# Nanobody Recognition of an Antitoxin's Toxin-Binding Domain

The surface considered here poses a mixed chemical problem. Greasy side chains lie exposed beside arginines, a histidine, an acid and the bare backbone of a proline- and glycine-rich loop. A binder must bury the first group without leaving the charges and polar backbone unanswered. The target is the Xre/MbcA/ParS-like toxin-binding domain of an antitoxin from *Roseivivax marinus*; the binder is a nanobody. Structures and outcomes alike are computed, not measured: each binding effect is inferred from a modelled complex and a score of its interface.

Target sequence: MVDDMDDDSSTEARGLQRSRCTVVDGVPYLDPEQLAAEYATSAGSLLRTAGLAGSDVANYRSERVQERLREIVEIIDMHSRGLQETSVSHAWYRLMPLPGMGGKRAVDLVAEGHAGFVRHEIDRAFAGDGYA

Starting nanobody: EVQLVESGGGLVQAGGSLRLSCAASGFISLGVLRTWYRQAPGKEREWVAAILPGGITNYADSVKGRFTISRDNSKNTVYLQMNSLKPEDTAVYYCNVVEEDPSDDYEDYWGQGTQVTVSS

Predicted complex (target, then binder):
Amino acid sequence: MVDDMDDDSSTEARGLQRSRCTVVDGVPYLDPEQLAAEYATSAGSLLRTAGLAGSDVANYRSERVQERLREIVEIIDMHSRGLQETSVSHAWYRLMPLPGMGGKRAVDLVAEGHAGFVRHEIDRAFAGDGYA
Amino acid sequence: EVQLVESGGGLVQAGGSLRLSCAASGFISLGVLRTWYRQAPGKEREWVAAILPGGITNYADSVKGRFTISRDNSKNTVYLQMNSLKPEDTAVYYCNVVEEDPSDDYEDYWGQGTQVTVSS
Repeated sequence: MVDDMDDDSSTEARGLQRSRCTVVDGVPYLDPEQLAAEYATSAGSLLRTAGLAGSDVANYRSERVQERLREIVEIIDMHSRGLQETSVSHAWYRLMPLPGMGGKRAVDLVAEGHAGFVRHEIDRAFAGDGYA
Repeated sequence: EVQLVESGGGLVQAGGSLRLSCAASGFISLGVLRTWYRQAPGKEREWVAAILPGGITNYADSVKGRFTISRDNSKNTVYLQMNSLKPEDTAVYYCNVVEEDPSDDYEDYWGQGTQVTVSS
């Protein structure tokens, strides 16, 4: 079995794991229904979280939808870092107010074009976790 | 339908402590985030602390290090331990739950609030 397995060692390859994708003509596309199942949410809610319309489910293979899905997947994977379920990190992305940002959430900041602030906050939270 | 009841508020001297409770009733297996907000007279409601399943927490800068949010899943209850209280912490404290709706609708549930008054 040359199934790259859902736990492929490459960070880039993790975003395109088969459990998240539908393959069309040999090309893997992030599939909102499969991502929603992984994140314990609905496909419509996932697309709304990505700043897209629910009608974009029918055209999810477009580059616009794929780019937005990749952005969310990268941030959620960064937050989970393999230490927790990605559904928990999706809940964090949608719901957790962030300090110093007036109570805005990651989803709000990314929609405003501030994904860099969100990535910085993830790094700061892990540095301040007292994990060691 | 989820109903939330806050308790534990009261009058306390500056420097003192209080522990707030937020008991949830109804089926909340879909509730993901539990949050405390507060609202002082004449001011807008502000976020205080939040907790996710799995124990991920976050705090407003004004309370970090003094307040601790925690959860007892067996009692379906969230707590806010408030230490080193200041007169500026005087407010009505509200708890909040977001219930994930499979129809893409989001519903927030709010308690009626509990008054905390910190005297100097």

Numbering is sequential along each chain, so it departs from the usual antibody schemes. In the starting model, the binder's L33, W47, L52 and V98 cover the target's A91, W92, L95, M96, P97 and L98. N58 hydrogen-bonds to the backbone of target P97, E100 forms a salt bridge with target R94, Y106 hydrogen-bonds to R94, and D104 lies against target S45. Each variant is compared with the template, the best design so far, and replaces it only if it scores better.

## 1. V32I and I56H

This variant combines V32I in CDR1 with I56H in CDR2. It is predicted to be harmful, so the template stays. V32 has no steady contact, and I32 gains only a faint one with target A91. Residue 56 grazes H79, Q84 and M96 before and after, but H56 loses its light touches on V88 and W92. A plausible reason is that polar histidine suits this largely greasy spot less well than isoleucine.

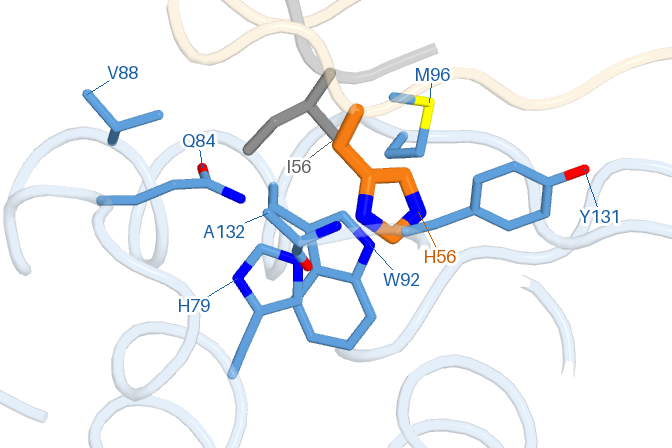
Close-up of I56H, with the old side chain gray, the new one orange and target residues, including H79, Q84, V88, W92 and M96, in blue. These views use one predicted model apiece and draw its polar contacts as dashes; only those that persist from model to model count as bonds in the text.

## 2. A50L, T57D and Y59S

Three CDR2 edits come together: A50L, T57D and Y59S. The variant is inferior by a wide margin and is set aside. In the template, all three residues make only light contacts, A50 with target M96 and P97, T57 with M96, and Y59 with P99. The model of the variant has no reliable placement, so its new contacts cannot be read. The added bulk, the added charge and the lost aromatic ring are all possible causes, and nothing separates them.

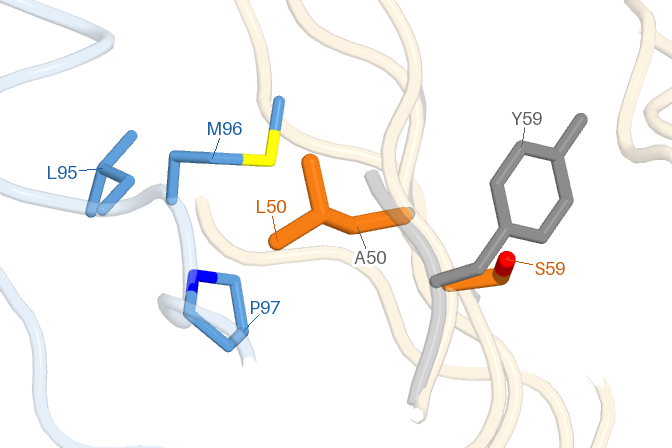
Close-up of A50L and Y59S, the variant laid onto the earlier design's pose, with target L95, M96 and P97.

## 3. Y59G and V98R

Y59G in CDR2 is paired with V98R in CDR3. The predicted effect is negative, and the template is unchanged. V98 rests against target L95, whereas R98 gives up that contact and comes near target R105. Like charges repel, which probably contributes to the loss. G59 keeps a slight contact with P99, though a share of the harm from Y59G cannot be excluded.

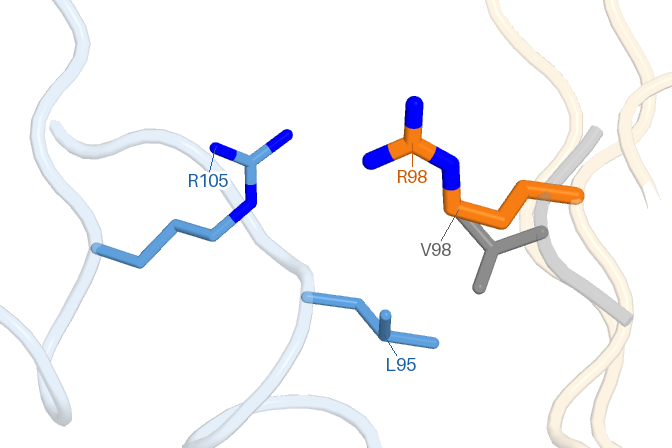
Close-up of V98R, with target L95 and R105.

## 4. L33F, L52P and E100T

The edits are L33F in CDR1, L52P in CDR2 and E100T in CDR3. Predicted affinity is much lower, and none is kept. L33 covers target L95 and M96, L52 covers A91, W92 and M96, and E100 pairs with R94. The variant has no dependable pose. Threonine carries no charge to pair with R94, and proline is smaller than leucine, so both may weaken the site, but the three effects remain tangled.

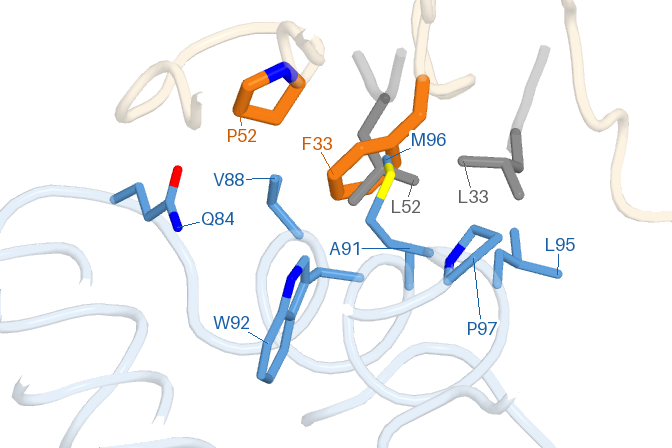
Close-up of L33F and L52P, with target residues including A91, W92, L95, M96 and P97.

## 5. L33M, L52Y and D104Q

Here L33M and L52Y alter the same two leucines, and D104Q changes CDR3. The variant is far inferior by the score, leaving the template in place. L33 and L52 begin with the greasy contacts just described, and D104 lies against target S45. Again the modelled complex is too uncertain to show what replaces them. Tyrosine is larger and more polar than leucine, which may suit the L52 pocket poorly; the contacts cannot settle it.

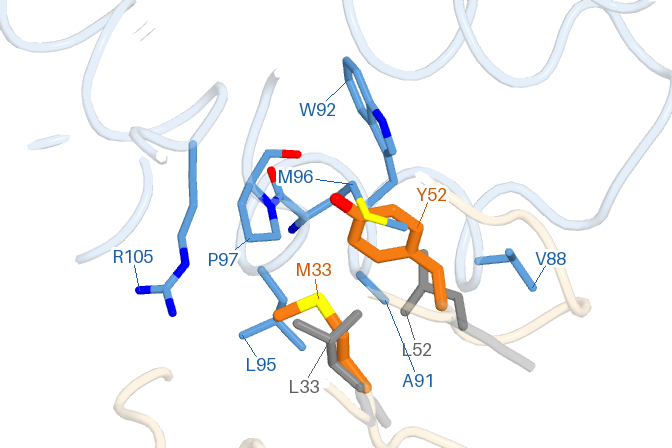
Close-up of L52Y and L33M, the variant laid onto the earlier design's pose, with target residues including A91, W92, L95 and M96.

## 6. N58L and D104E

N58L in CDR2 is joined by D104E in CDR3. It is predicted to be strongly harmful and is not carried forward. N58 touches target M96 and P99 and hydrogen-bonds to the backbone of P97. Leucine's side chain cannot make that bond, a likely part of the loss. The variant's placement is unreliable, however, and D104E may contribute.

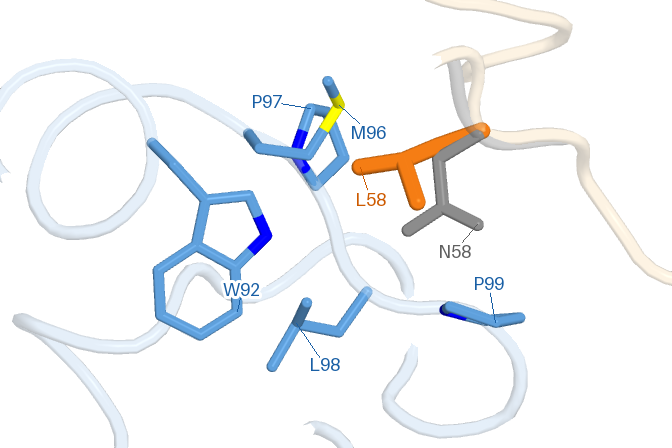
Close-up of N58L, the variant laid onto the earlier design's pose, with target W92, M96, P97, L98 and P99.

## 7. D104G and Y106D

Both edits, D104G and Y106D, fall in CDR3. The variant is superior by the score and becomes the new template. D104's contact with target S45 gives way to a hydrogen bond from the backbone of G104 to R48. Y106 loses its hydrogen bond to R94 and its contact with L95, while D106 forms a salt bridge with R94. Opposite charge plausibly suits this arginine better than a neutral phenol. Elsewhere, W47 reaches target G103 and E100 hydrogen-bonds to S45. The two edits share the credit.

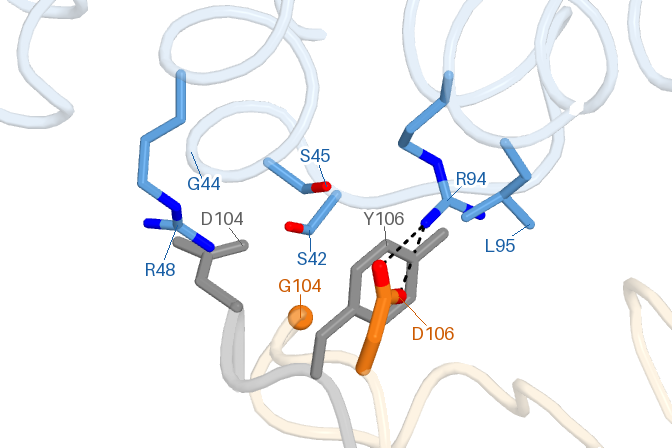
Close-up of D104G and Y106D, with target residues including S45, R48, R94 and L95.

## 8. I56E and D106E

I56E in CDR2 accompanies D106E in CDR3. The predicted effect is negative, and the template holds. I56 now lies against target Y131; E56 instead hydrogen-bonds to H79. E106 keeps the salt bridge with R94, so losing that charge pair is not the explanation. L52 also loses its contact with A91. Giving up a greasy side chain at 56 may cost more than the new polar contact returns.

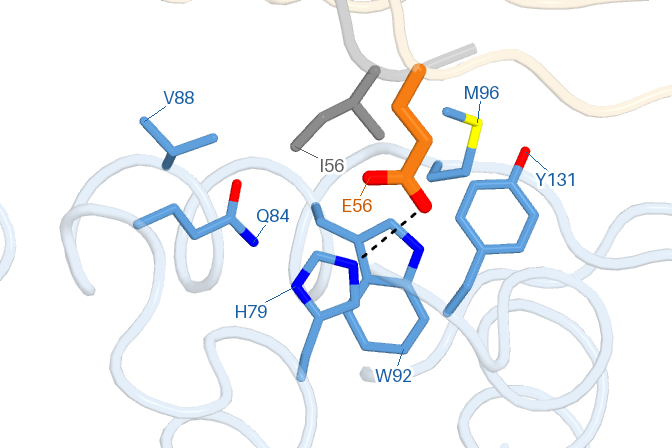
Close-up of I56E, with target residues including H79, V88, W92, M96 and Y131.

## 9. L33K and E100Q

This variant carries L33K in CDR1 and E100Q in CDR3. Predicted affinity falls sharply, and neither edit is kept. L33 covers target L95 and M96; E100 hydrogen-bonds to T41 and S45 and pairs with R94. No trustworthy pose emerges. A charged lysine is a poor match for a greasy contact, and glutamine lacks the charge to pair with R94, so either edit could be to blame.

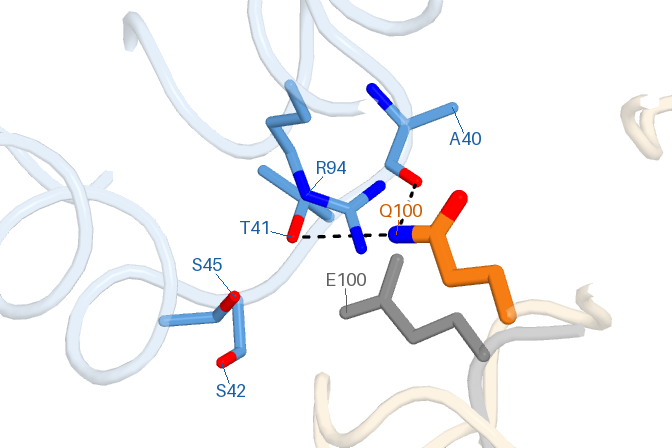
Close-up of E100Q, with target A40, T41, S42, S45 and R94.

## 10. L52R and V98Y

L52R in CDR2 and V98Y in CDR3 are tested together. The result is markedly inferior, so the template remains. L52 touches target A91, W92 and M96, and V98 touches L95. The variant has no settled pose to compare. Placing a charge among greasy neighbours is the likelier problem, although V98Y is not cleared.

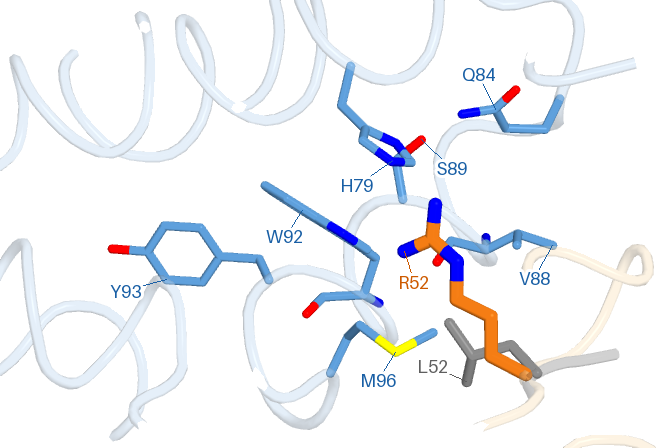
Close-up of L52R, the variant laid onto the earlier design's pose, with target residues including H79, V88, W92 and M96.

## 11. G54R and E100Q

G54R in CDR2 is combined with E100Q, seen earlier beside L33K. Predicted affinity is higher, and both edits enter the template. G54 has no steady contact, whereas R54 forms a salt bridge with target E85, a natural match of opposite charges. Q100 keeps contact with T41 but loses the hydrogen bond to S45 and the salt bridge with R94. E100Q is thus tolerated in this company, which points suspicion at L33K in the earlier failure. Whether E100Q helps by itself is unknown.

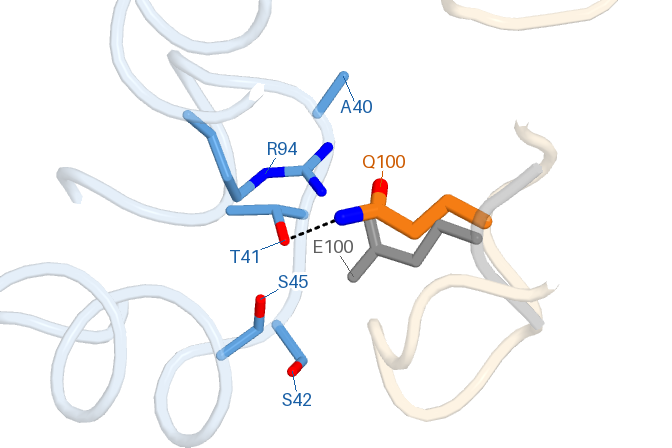
Close-up of E100Q, with target A40, T41, S42, S45 and R94.

## 12. L52F, Y59F and G104Y

The edits are L52F and Y59F in CDR2 and G104Y in CDR3. The variant is predicted to be very harmful and is dropped. Its contacts do not make the reason obvious. F52 keeps target A91, W92 and M96 and adds V88, and F59 still grazes P99. Y104 replaces a backbone hydrogen bond to S45 with contacts to T49 and R94. Neighbouring P102 and S103 gain backbone hydrogen bonds to T41 and S45, while Q100 loses its own to T41. Added bulk at 52 or 104 may disturb the fit.

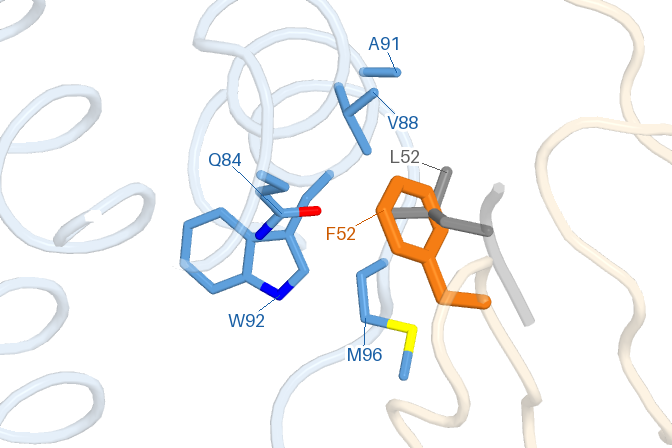
Close-up of L52F, with target Q84, V88, A91, W92 and M96.

## 13. N58Y and Y59I

N58Y and Y59I are adjacent edits in CDR2. The variant is far inferior, and the template stands. N58 touches target M96 and holds the backbone of P97. Y58 exchanges that bond for one to H79 and adds contact with W92, while I59 loses the light touch on P99. W47 gains M96 and P53 gains V88, but V32 loses L95 and L52 loses A91 and M96. The larger tyrosine may displace its neighbours, at a cost its own contacts do not repay.

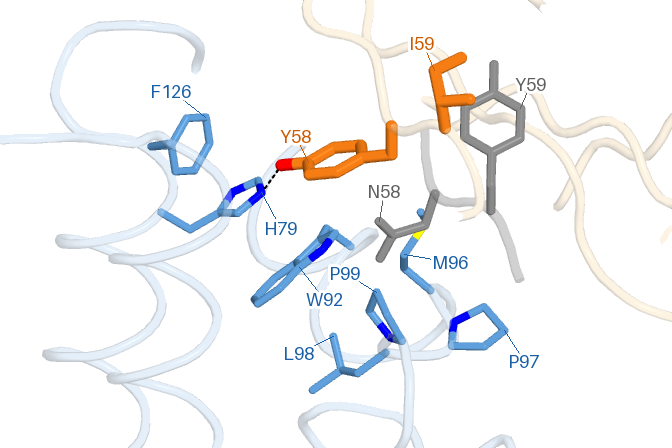
Close-up of N58Y and Y59I, with target residues including H79, W92, M96, P97 and P99.

## 14. P102E and E107V

Both edits, P102E and E107V, lie in CDR3. They are predicted to be harmless, with the score essentially unchanged, and the template is retained. Neither position has a steady target contact before or after. That fits the neutral result, despite the changes in charge.

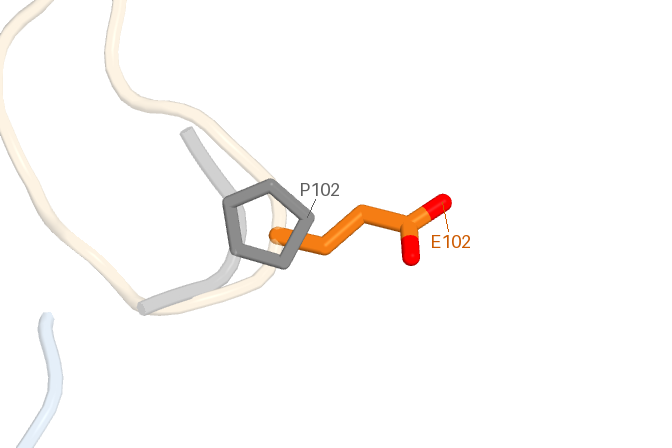
Close-up of P102E, with no target residue near enough to be drawn.

## 15. V32L, G55D and D108Q

V32L in CDR1, G55D in CDR2 and D108Q in CDR3 make up this variant. It is predicted to be helpful and becomes the template. V32 touches target L95; the larger L32 reaches both A91 and L95, a plausible source of gain. Positions 55 and 108 touch nothing steadily. In CDR3, G104 exchanges its backbone hydrogen bond to S45 for ones to T41 and S42, D105 gains one to S42, and Q100 loses T41. The edits are not separated, so L32 cannot claim all the credit.

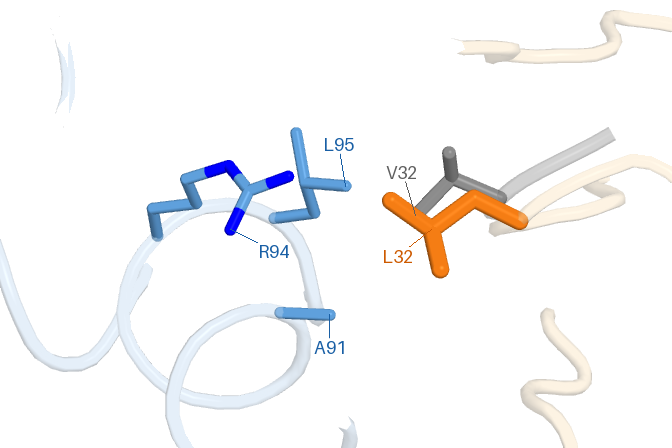
Close-up of V32L, with target A91, R94 and L95.

## 16. L52I, N58Y and Y59F

Three CDR2 edits, L52I, N58Y and Y59F, are made at once. Predicted affinity drops steeply, and all are discarded. I52 touches only target V88, losing A91, W92 and M96. Y58 again reaches H79, W92 and M96 but gives up the backbone of P97; F59 still grazes P99. The whole pose shifts, and L32, W47 and A50 lose contacts with L95, G103 and P97, against one gain, P53 on V88. Added bulk at 58 may drive the shift, though L52I could also contribute.

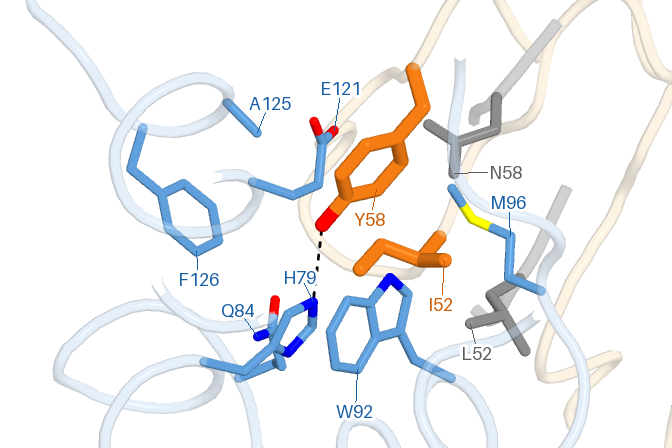
Close-up of N58Y and L52I, with target residues including H79, Q84, W92 and M96.

## 17. I56G and D105Y

I56G in CDR2 is paired with D105Y in CDR3. The predicted effect is strongly negative, so the template is kept. I56 now covers target L83, while G56 only brushes M96. D105 hydrogen-bonds to S42 and forms a salt bridge with R48; Y105 merely lies against R48. L32 loses A91, A50 loses P97, and Q100 and G104 exchange partners nearby. Losing a greasy side chain and an acid that answers an arginine are both plausible causes.

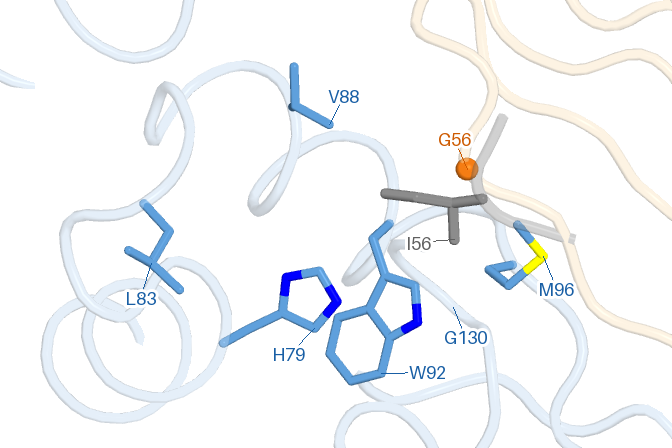
Close-up of I56G, with target residues including H79, L83, V88, W92 and M96.

## 18. N58I and S103G

The edits are N58I in CDR2 and S103G in CDR3. The variant is far inferior by the score and is not adopted. N58 touches target M96 and bonds to the backbone of P97, while S103 only skims S42. The variant's pose is unreliable. Isoleucine's side chain cannot hydrogen-bond to P97, the more likely loss, though S103G is not excluded.

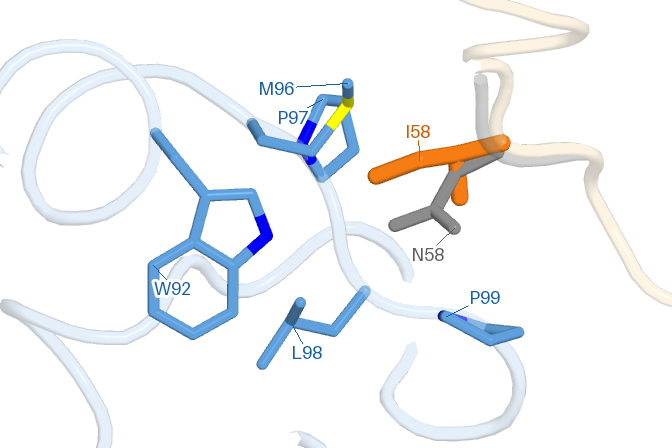
Close-up of N58I, the variant laid onto the earlier design's pose, with target W92, M96, P97, L98 and P99.

## The final design

The best design is the template formed by V32L, G55D and D108Q on top of the earlier D104G, Y106D, G54R and E100Q. Its predicted improvement over the start is large, and its modelled interface is confident.

Final nanobody: EVQLVESGGGLVQAGGSLRLSCAASGFISLGLLRTWYRQAPGKEREWVAAILPRDITNYADSVKGRFTISRDNSKNTVYLQMNSLKPEDTAVYYCNVVEQDPSGDDEQYWGQGTQVTVSS

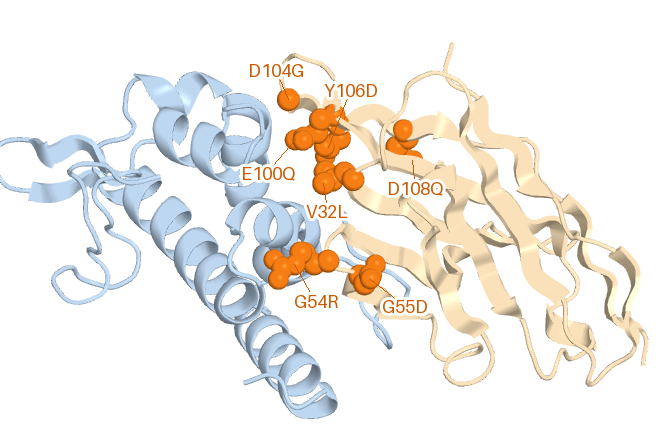
The whole final complex, target pale blue and binder pale orange, with the side chains that differ from the start as orange spheres.

## What this target wants from a binder

The predictions favor a greasy centre ringed by matched charges. L33 and L52 face the target's A91, W92, L95 and M96. Every replacement tried at either position accompanies a large predicted loss, even phenylalanine at 52, which keeps the contacts. Leucine is the safe choice at both, though no edit there was tested alone. At 32, leucine appears in the best design, and at 98 valine is best left in place, since arginine and tyrosine both came with losses.

Position 56 favors a greasy side chain: histidine, glutamate and glycine all accompany poorer predictions. Position 58 favors asparagine, whose side chain holds the backbone of P97; leucine, isoleucine and tyrosine all lose that bond or the reliable pose. Y59 touches little, yet no variant changing it improved, always in company with other edits.

Around the rim, acids suit the target's arginines: D106 with R94, and D105 with R48. Glutamate at 106 keeps its salt bridge, so its poorer showing, alongside I56E, remains unexplained. R54 suits E85. Glycine at 104 uses its backbone for hydrogen bonds, and the larger residues tried there came with losses. At 100, glutamine is acceptable without a salt bridge.

The things to avoid are charge in the greasy centre, a positive charge near R105, and bulk at 58 or 104. Positions without target contact, such as 102 and 107, appear free to vary. These are lessons about predicted binding; whether any of these designs truly binds is unknown.